# Designing a nanobody against a YlzJ-like protein

Target, a YlzJ-like protein from Paenibacillaceae (possibly a single domain of it): MSNMHELKMAVTLEHHVVLTLEDGNSIVGLPKWGHRPEKVQIRTVEGAVWVMLEEIKHVTRIIPMQF

Starting nanobody (VHH): DVQLQASGGGSVQAGGSLRLSCVASQNISNIFGMGWYRQVPGSQRERVALIADGRIYYAGSVEGRFTISRDNAKNSIYLQMNNLKPEDSAVYYCRATDWGDYWGQGTQVTVSS

The predicted pose of the binder on its target:
Amino acid sequence: MSNMHELKMAVTLEHHVVLTLEDGNSIVGLPKWGHRPEKVQIRTVEGAVWVMLEEIKHVTRIIPMQF
Amino acid sequence: DVQLQASGGGSVQAGGSLRLSCVASQNISNIFGMGWYRQVPGSQRERVALIADGRIYYAGSVEGRFTISRDNAKNSIYLQMNNLKPEDSAVYYCRATDWGDYWGQGTQVTVSS
């Protein structure tokens, strides 16, 4: 699935994501839509970070497990 | 900009049924996600039912009792709530999300034992 589709799923289902960026760094957090479609907000444990969609190499959704 | 209007709440006895409606100000046929959330005073809002990417998701506490549906001709989604329990009492909100996140005004559901 495309990075966009995975982001839409994560925002809609309120899943955390791991974003692998083009520079090799990773960001982990809860994605939220902003005012513009070219970027997404990631709410991390250290605060909110805005990420341009073009900087994202891969999106991994963290799906909670129930016990 | 999508405006959502929720309605259909009310008071019923346990075991009863209600049907909530949410009307959108725009065509909903291509909106990625639409659904229902509820909130009891003093608690966080919880997801009840959701249509996203053609799939339907329910909270475990309502599965088998609630049914979400969409009527594109009326720009509406619905929540059929059967076998209602007192713990279902809450303010229910409809939500639409695509490249933005939009919420309707709540409609109160009160279930008495």
């Amino acid at each position: 699935m495309s990075n966009m589709h995975e982001l839409k799923m994560a925002v809609t289902l309120e899943h955390h994501v791991v974003l692998t960026l083009e520079d090799g760094n990773s960001i982990v957090g809860l994605p939220k839509w902003g005012h513009r479609p070219e970027k997404v907000q990631i709410r991390t444990v250290e605060g909110a970070v805005w990420v341009m969609l073009e900087e994202i190499k891969h999106v991994t959704r963290i799906i909670p497990m129930q016990f | 900009d999508v405006q959502l209007q929720a309605s259909g709440g009310g008071s019923v006895q346990a075991g009863g049924s209600l049907r909530l409606s949410c009307v959108a100000s725009q065509n909903i046929s291509n909106i990625f996600g639409m659904g229902w959330y509820r909130q009891v005073p003093g608690s966080q809002r919880e997801r009840v039912a959701l249509i996203a990417d053609g799939r339907i998701y329910y909270a475990g506490s309502v599965e088998g009792r609630f049914t979400i549906s969409r009527d594109n001709a009326k720009n509406s989604i619905y929540l059929q709530m059967n076998n209602l329990k007192p713990e279902d009492s809450a303010v229910y909100y409809c939500r639409a999300t695509d490249w933005g996140d939009y919420w309707g005004q709540g409609t109160q559901v009160t279930v008495s034992s």

The site centred on a target helix carrying H5, K8, M9, V11, T12 and L13, with W33 on a nearby loop. The starting binder met it with all three CDRs and framework residue R47. Numbering runs sequentially along each chain and follows no antibody scheme. All structures and outcomes here were computed, not measured.

Each trial was built on, and compared with, the best design so far, called the incumbent.

## Trial 1: G33Y

G33Y yielded a binder predicted to grip the target less firmly than the incumbent, the starting design. Binder G33, in CDR1, had only grazed target T12, and with tyrosine there the complex could not be modelled reliably. Glycine has no side chain, so the ring may have found no room against the helix.

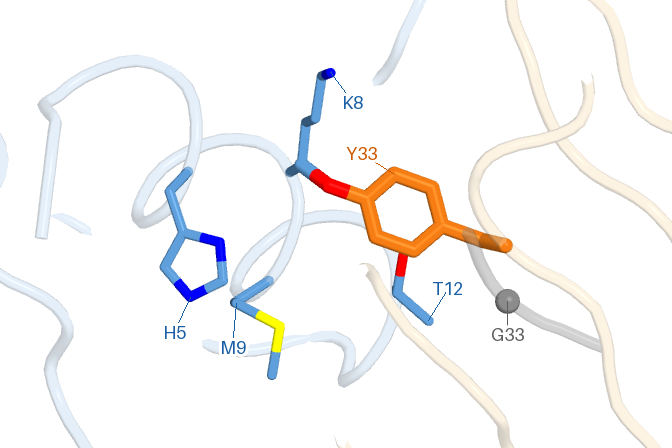
G33Y beside target H5, K8, M9 and T12, with the old side chain in gray, the new one in orange and target residues in blue. Each close-up shows one of several predicted models, with close polar atoms joined by dashes; the description keeps to bonds found in a majority of the models.

## Trial 2: F32P

The binder bearing F32P underperformed the incumbent in the predictions. Binder F32 had spread its ring across target H5, K8, M9 and T12, whereas the proline variant found no dependable placement. Proline restricts the backbone and lacks an amide hydrogen, so it may have distorted CDR1.

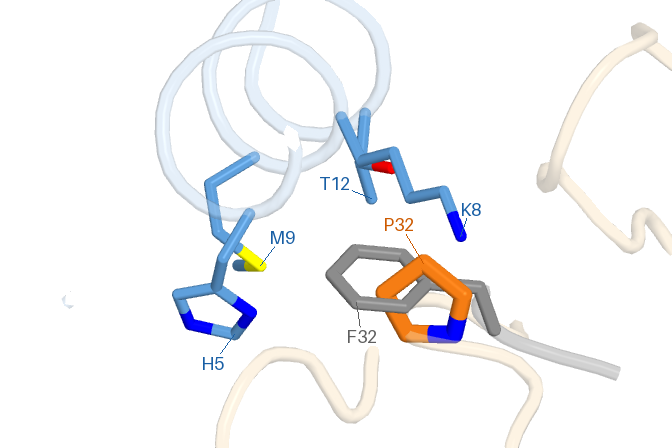
F32P with target H5, K8, M9 and T12.

## Trial 3: W99F

The W99F variant was predicted to bind about as well as the incumbent, which stayed in place. Binder W99, in CDR3, had rested against target M4, K8, W33, P37 and L53. Phenylalanine kept all but L53, suggesting that tryptophan's extra reach added little.

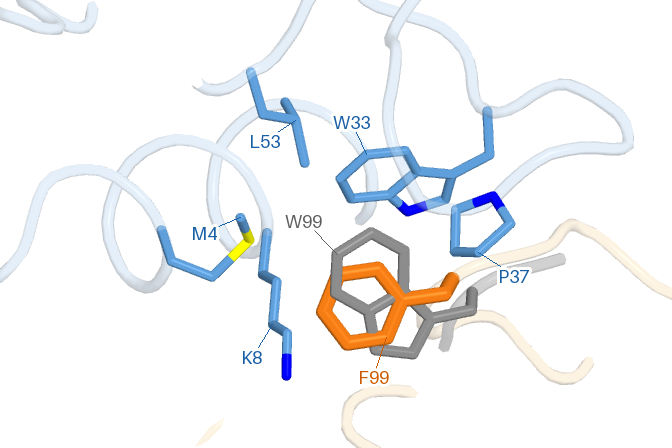
W99F with target M4, K8, W33, P37 and L53.

## Trial 4: D53L

With D53L, the binder was expected to bind less tightly. Binder D53, in CDR2, had lain against target H5 and hydrogen-bonded to it. Leucine is similar in size but its side chain cannot make that bond, and the variant's position on the target became uncertain. The histidine appeared to need a polar partner.

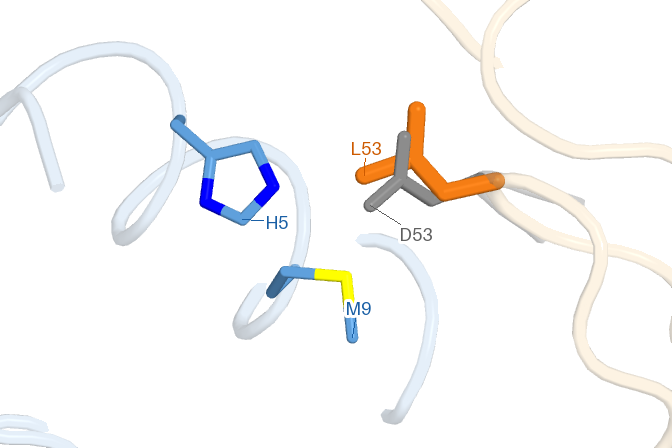
D53L with target H5 and M9.

## Trial 5: G33N

G33N weakened the predicted grip relative to the incumbent. The slight contact between binder G33 and target T12 again gave way to a complex that could not be modelled convincingly. Since a modest polar side chain also lost, the position probably needed glycine's small size or backbone freedom.

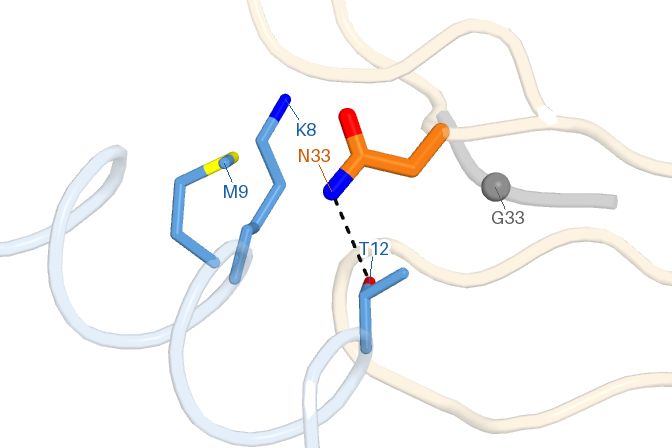
G33N with target K8, M9 and T12.

## Trial 6: Y57F

The binder bearing Y57F outperformed the incumbent in the predictions and replaced it. Binder Y57, in CDR2, had leaned on target L13, while phenylalanine also reached target M9 and F67. Removing the hydroxyl may have let the ring settle among these nonpolar side chains.

The surroundings shifted too. Binder Y37 met target E14, binder A52 met target M9, and binder L50 moved from target T12 to L13. Binder D53 lost its packing against target H5.

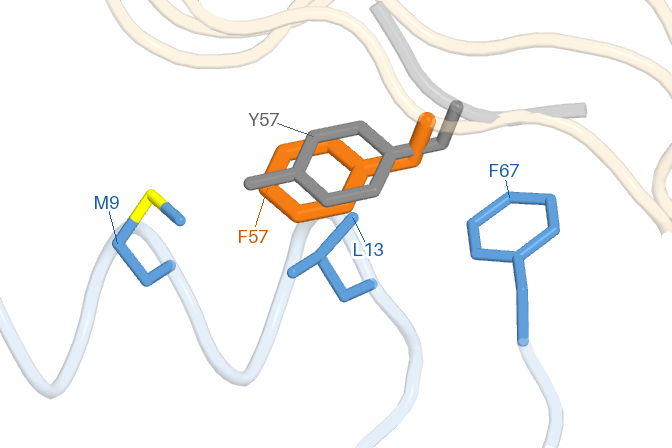
Y57F with target M9, L13 and F67.

## Trial 7: Y102N

The Y102N variant was predicted to bind less avidly than the incumbent. Binder Y102, in CDR3, had both touched and hydrogen-bonded to target H35. Asparagine, polar but probably too short, held no lasting contact. The binder regained some contact with target T12 and H5, but lost the links from its Y37 to target E14 and from its A52 and F57 to target M9.

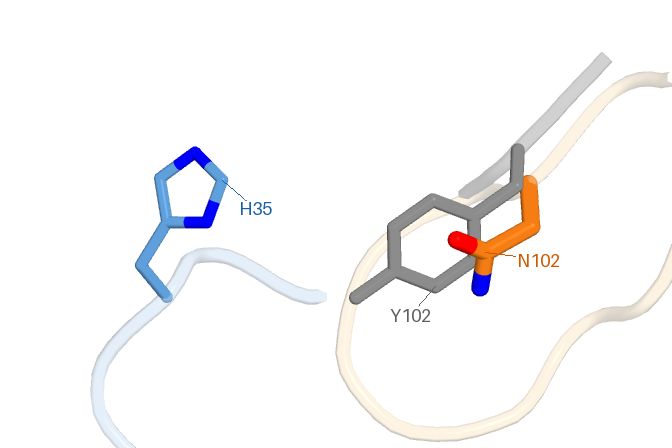
Y102N with target H35.

## Trial 8: A59P

With A59P, the binder was expected to bind less tightly. Binder A59, in CDR2, had just brushed target F67, and proline made no consistent contact. Binder Y37 left target E14 and binder A52 left target M9 and T12, although binder L50 and D53 recovered their earlier packing. Such scattered changes suggested that a backbone constraint had repositioned CDR2.

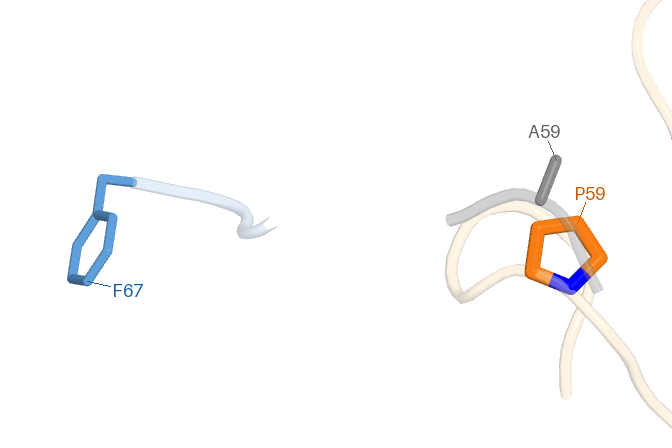
A59P with target F67.

## Trial 9: Y58H

Y58H yielded a binder predicted to grip more firmly, and it became the incumbent. At this CDR2 position, tyrosine and the smaller, more polar histidine both only skimmed target F67. Binder F57 also lost contact with target M9, so the contacts did not explain the gain.

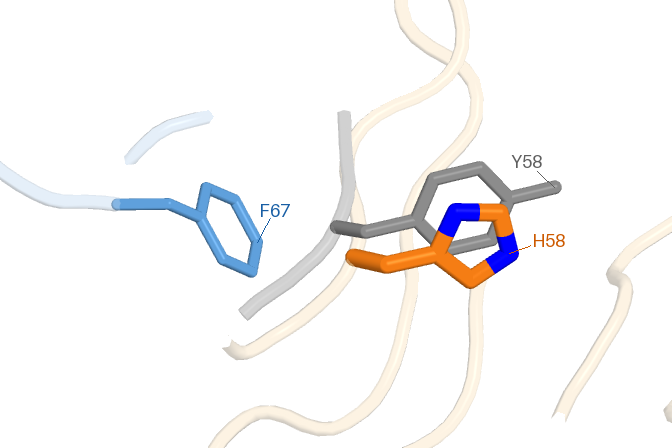
Y58H with target F67.

## Trial 10: W99D

The binder bearing W99D outperformed the incumbent in the predictions and was carried forward. Binder W99 had by now been lying against target M4 and P37, with a backbone-to-backbone hydrogen bond to target H35. Aspartate gave these up for glancing contact with target W33 and G34, and binder A52 lost target M9.

The gain thus came with less contact. A negative charge may have suited the neighbourhood of target K8, though no new salt bridge appeared.

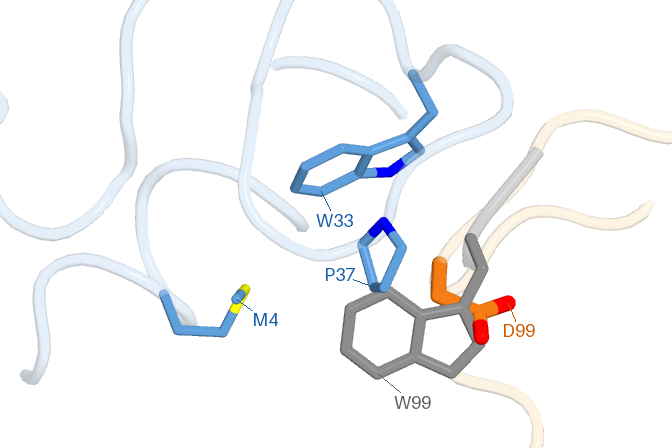
W99D with target M4, W33 and P37.

## Trial 11: G33K/F57Y/D98R

The G33K/F57Y/D98R variant was predicted to bind far less avidly than the incumbent. No trustworthy binding arrangement emerged. Previously, binder G33 had sat near target T12 and binder F57 against target L13 and F67. Binder D98, in CDR3, had formed a salt bridge with target K8 and a backbone hydrogen bond to target W33.

Arginine would put like charges together at that salt bridge, and lysine added bulk where other side chains had already fared poorly. Either was a plausible cause, but no mutation was isolated.

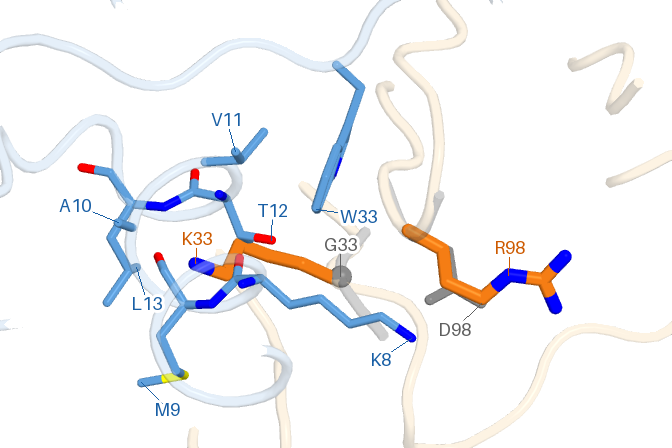
G33K and D98R laid onto the earlier design's pose, with target K8, T12, W33 and neighbouring residues.

## Trial 12: A52V

With A52V, the binder was expected to bind just as tightly, and the incumbent was kept. At this CDR2 position, alanine and valine both touched target T12 and L13, so the larger side chain evidently fitted. Binder D53 reached target M9, binder T97 met target T12, and binder R95 formed a salt bridge with target E14, all without a net predicted benefit.

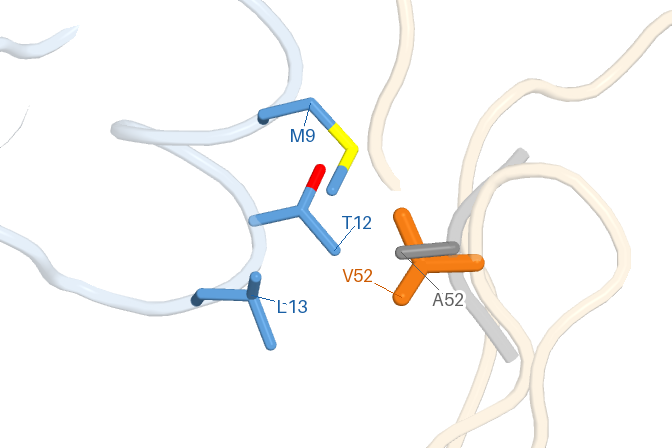
A52V with target M9, T12 and L13.

## Trial 13: A52V/D53E/F57Y

A52V/D53E/F57Y gave a firmer predicted grip, and all three mutations passed into the new incumbent. Binder V52 still touched target T12 and L13, and binder Y57 covered target L13 and F67 as phenylalanine had. Binder E53 kept the hydrogen bond to target H5 and added packing against it, plausibly through its longer side chain. Binder F32 and T97 both gained contact with target T12.

A52V alone had been neutral and the other two were not isolated here, so the credit belonged to the combination. Tyrosine's return also showed that trial 6 had set no general rule against the hydroxyl.

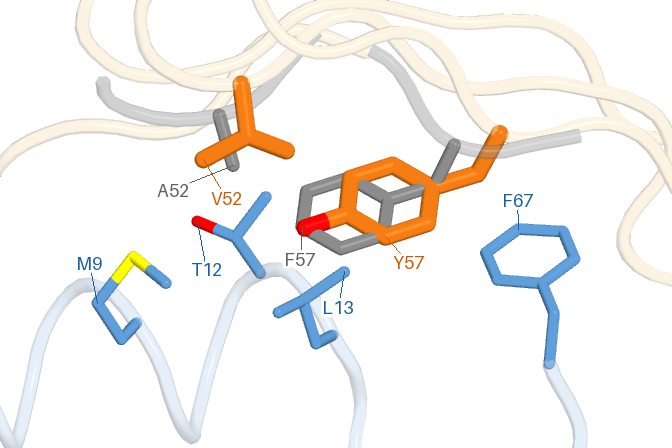
A52V and F57Y with target M9, T12, L13 and F67.

## Trial 14: Y57I

The binder bearing Y57I fell far below the incumbent in the predictions. Binder Y57 had spanned target L13 and F67, but isoleucine scarcely reached L13. The loss spread to the framework: binder Y37 left target E14, and binder R47 lost both target F67 and its hydrogen bond to the target L13 backbone. Hydrophobicity alone seemed insufficient without the reach and flat face of a ring.

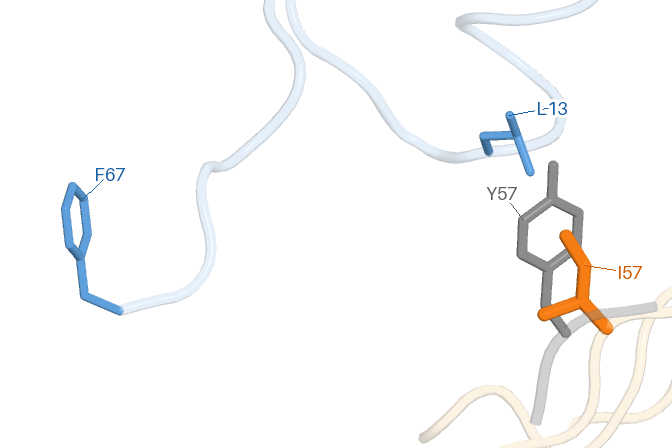
Y57I with target L13 and F67.

## Trial 15: F32T

The F32T variant was predicted to bind about as well as the incumbent and was not adopted. Binder F32 had covered target H5, K8, M9 and T12, whereas threonine kept only K8. Binder E53 picked up target M9, while binder L50 and T97 lost packing against target T12. The ring appeared dispensable here, supporting the idea that proline's problem had been its backbone.

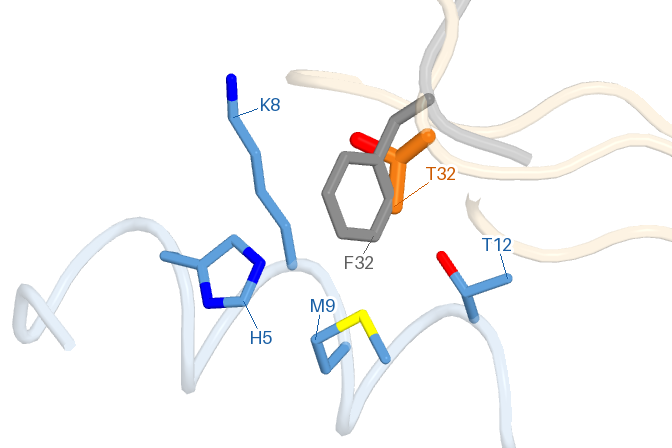
F32T with target H5, K8, M9 and T12.

## Trial 16: E53D/H58Y/D99R

With E53D/H58Y/D99R, the binder was expected to bind less tightly. Binder position 53 kept its bond and packing with target H5, and position 58 still grazed target F67. Where binder D99 had only skirted target K8 and W33, arginine lay against target M4, K8, W33 and P37 and hydrogen-bonded to the P37 backbone. Binder F32 and T97 lost packing against target T12.

Positive charge near target K8 may have outweighed the added contact, but the mutations could not be separated in this trial.

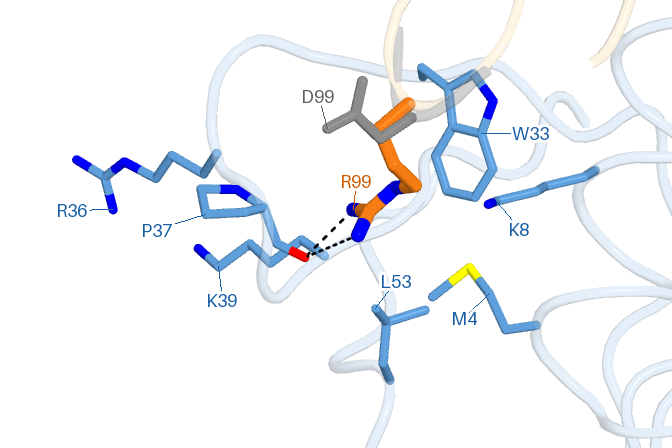
D99R with target M4, K8, W33, R36, P37, K39 and L53.

## Trial 17: H58Y

H58Y yielded a binder predicted to grip just as firmly as the incumbent, which was retained. Either residue at binder position 58 made only marginal contact with target F67. Histidine's earlier advantage therefore seemed to depend on context, and the loss in trial 16 more likely involved E53D, D99R or the combination.

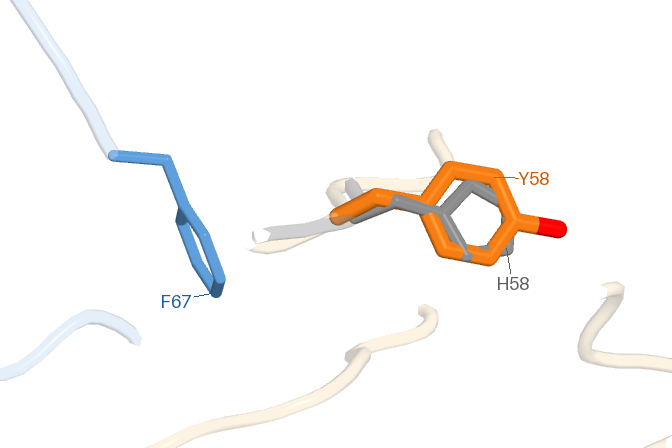
H58Y with target F67.

## The best design and what the target wants

The best design came from trial 13 and differed from the start by A52V/D53E/Y58H/W99D. It was predicted to bind far better than the starting nanobody, with a confidently modelled interface.

Final sequence: DVQLQASGGGSVQAGGSLRLSCVASQNISNIFGMGWYRQVPGSQRERVALIVEGRIYHAGSVEGRFTISRDNAKNSIYLQMNNLKPEDSAVYYCRATDDGDYWGQGTQVTVSS

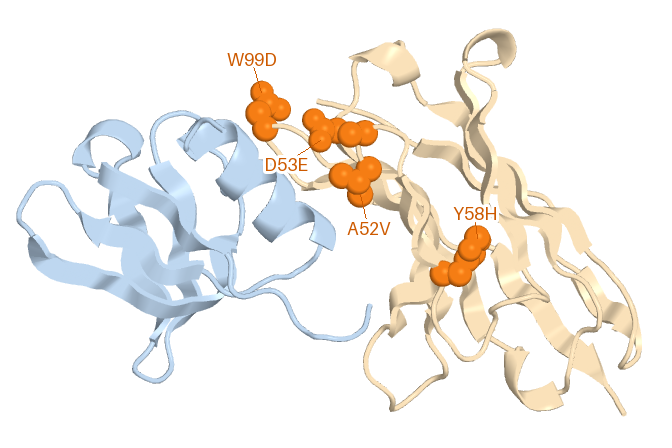
The whole final complex, with the target in pale blue, the binder in pale orange and side chains that differ from the start as orange spheres.

The predictions favoured an aromatic ring, tyrosine or phenylalanine, at binder position 57 over target L13 and F67. Beside it, nonpolar binder L50 and V52 covered target T12 and L13, with alanine also acceptable at 52.

They also favoured acidic binder residues facing target H5 and K8: glutamate or aspartate at 53 to bond with H5, D98 for the K8 salt bridge, and aspartate at 99 in preference to tryptophan. D98 was changed only in combination, so its importance was inferred.

Other polar contacts completed the modelled interface, though none was tested by mutation. Binder R47 bonded to the backbone of target L13, R95 to that of target V11 and T12, T97 to target T12, and Y37 to target E14. Binder positions 32 and 58 allowed some latitude.

The predictions favoured keeping binder G33 and Y102, and avoiding proline at 32 or 59, leucine at 53, isoleucine at 57 and, more tentatively, positive charge at 98 or 99. More contact did not reliably mean better predicted binding; an aromatic ring at 57 and suitable partners for the target's polar side chains were better guides.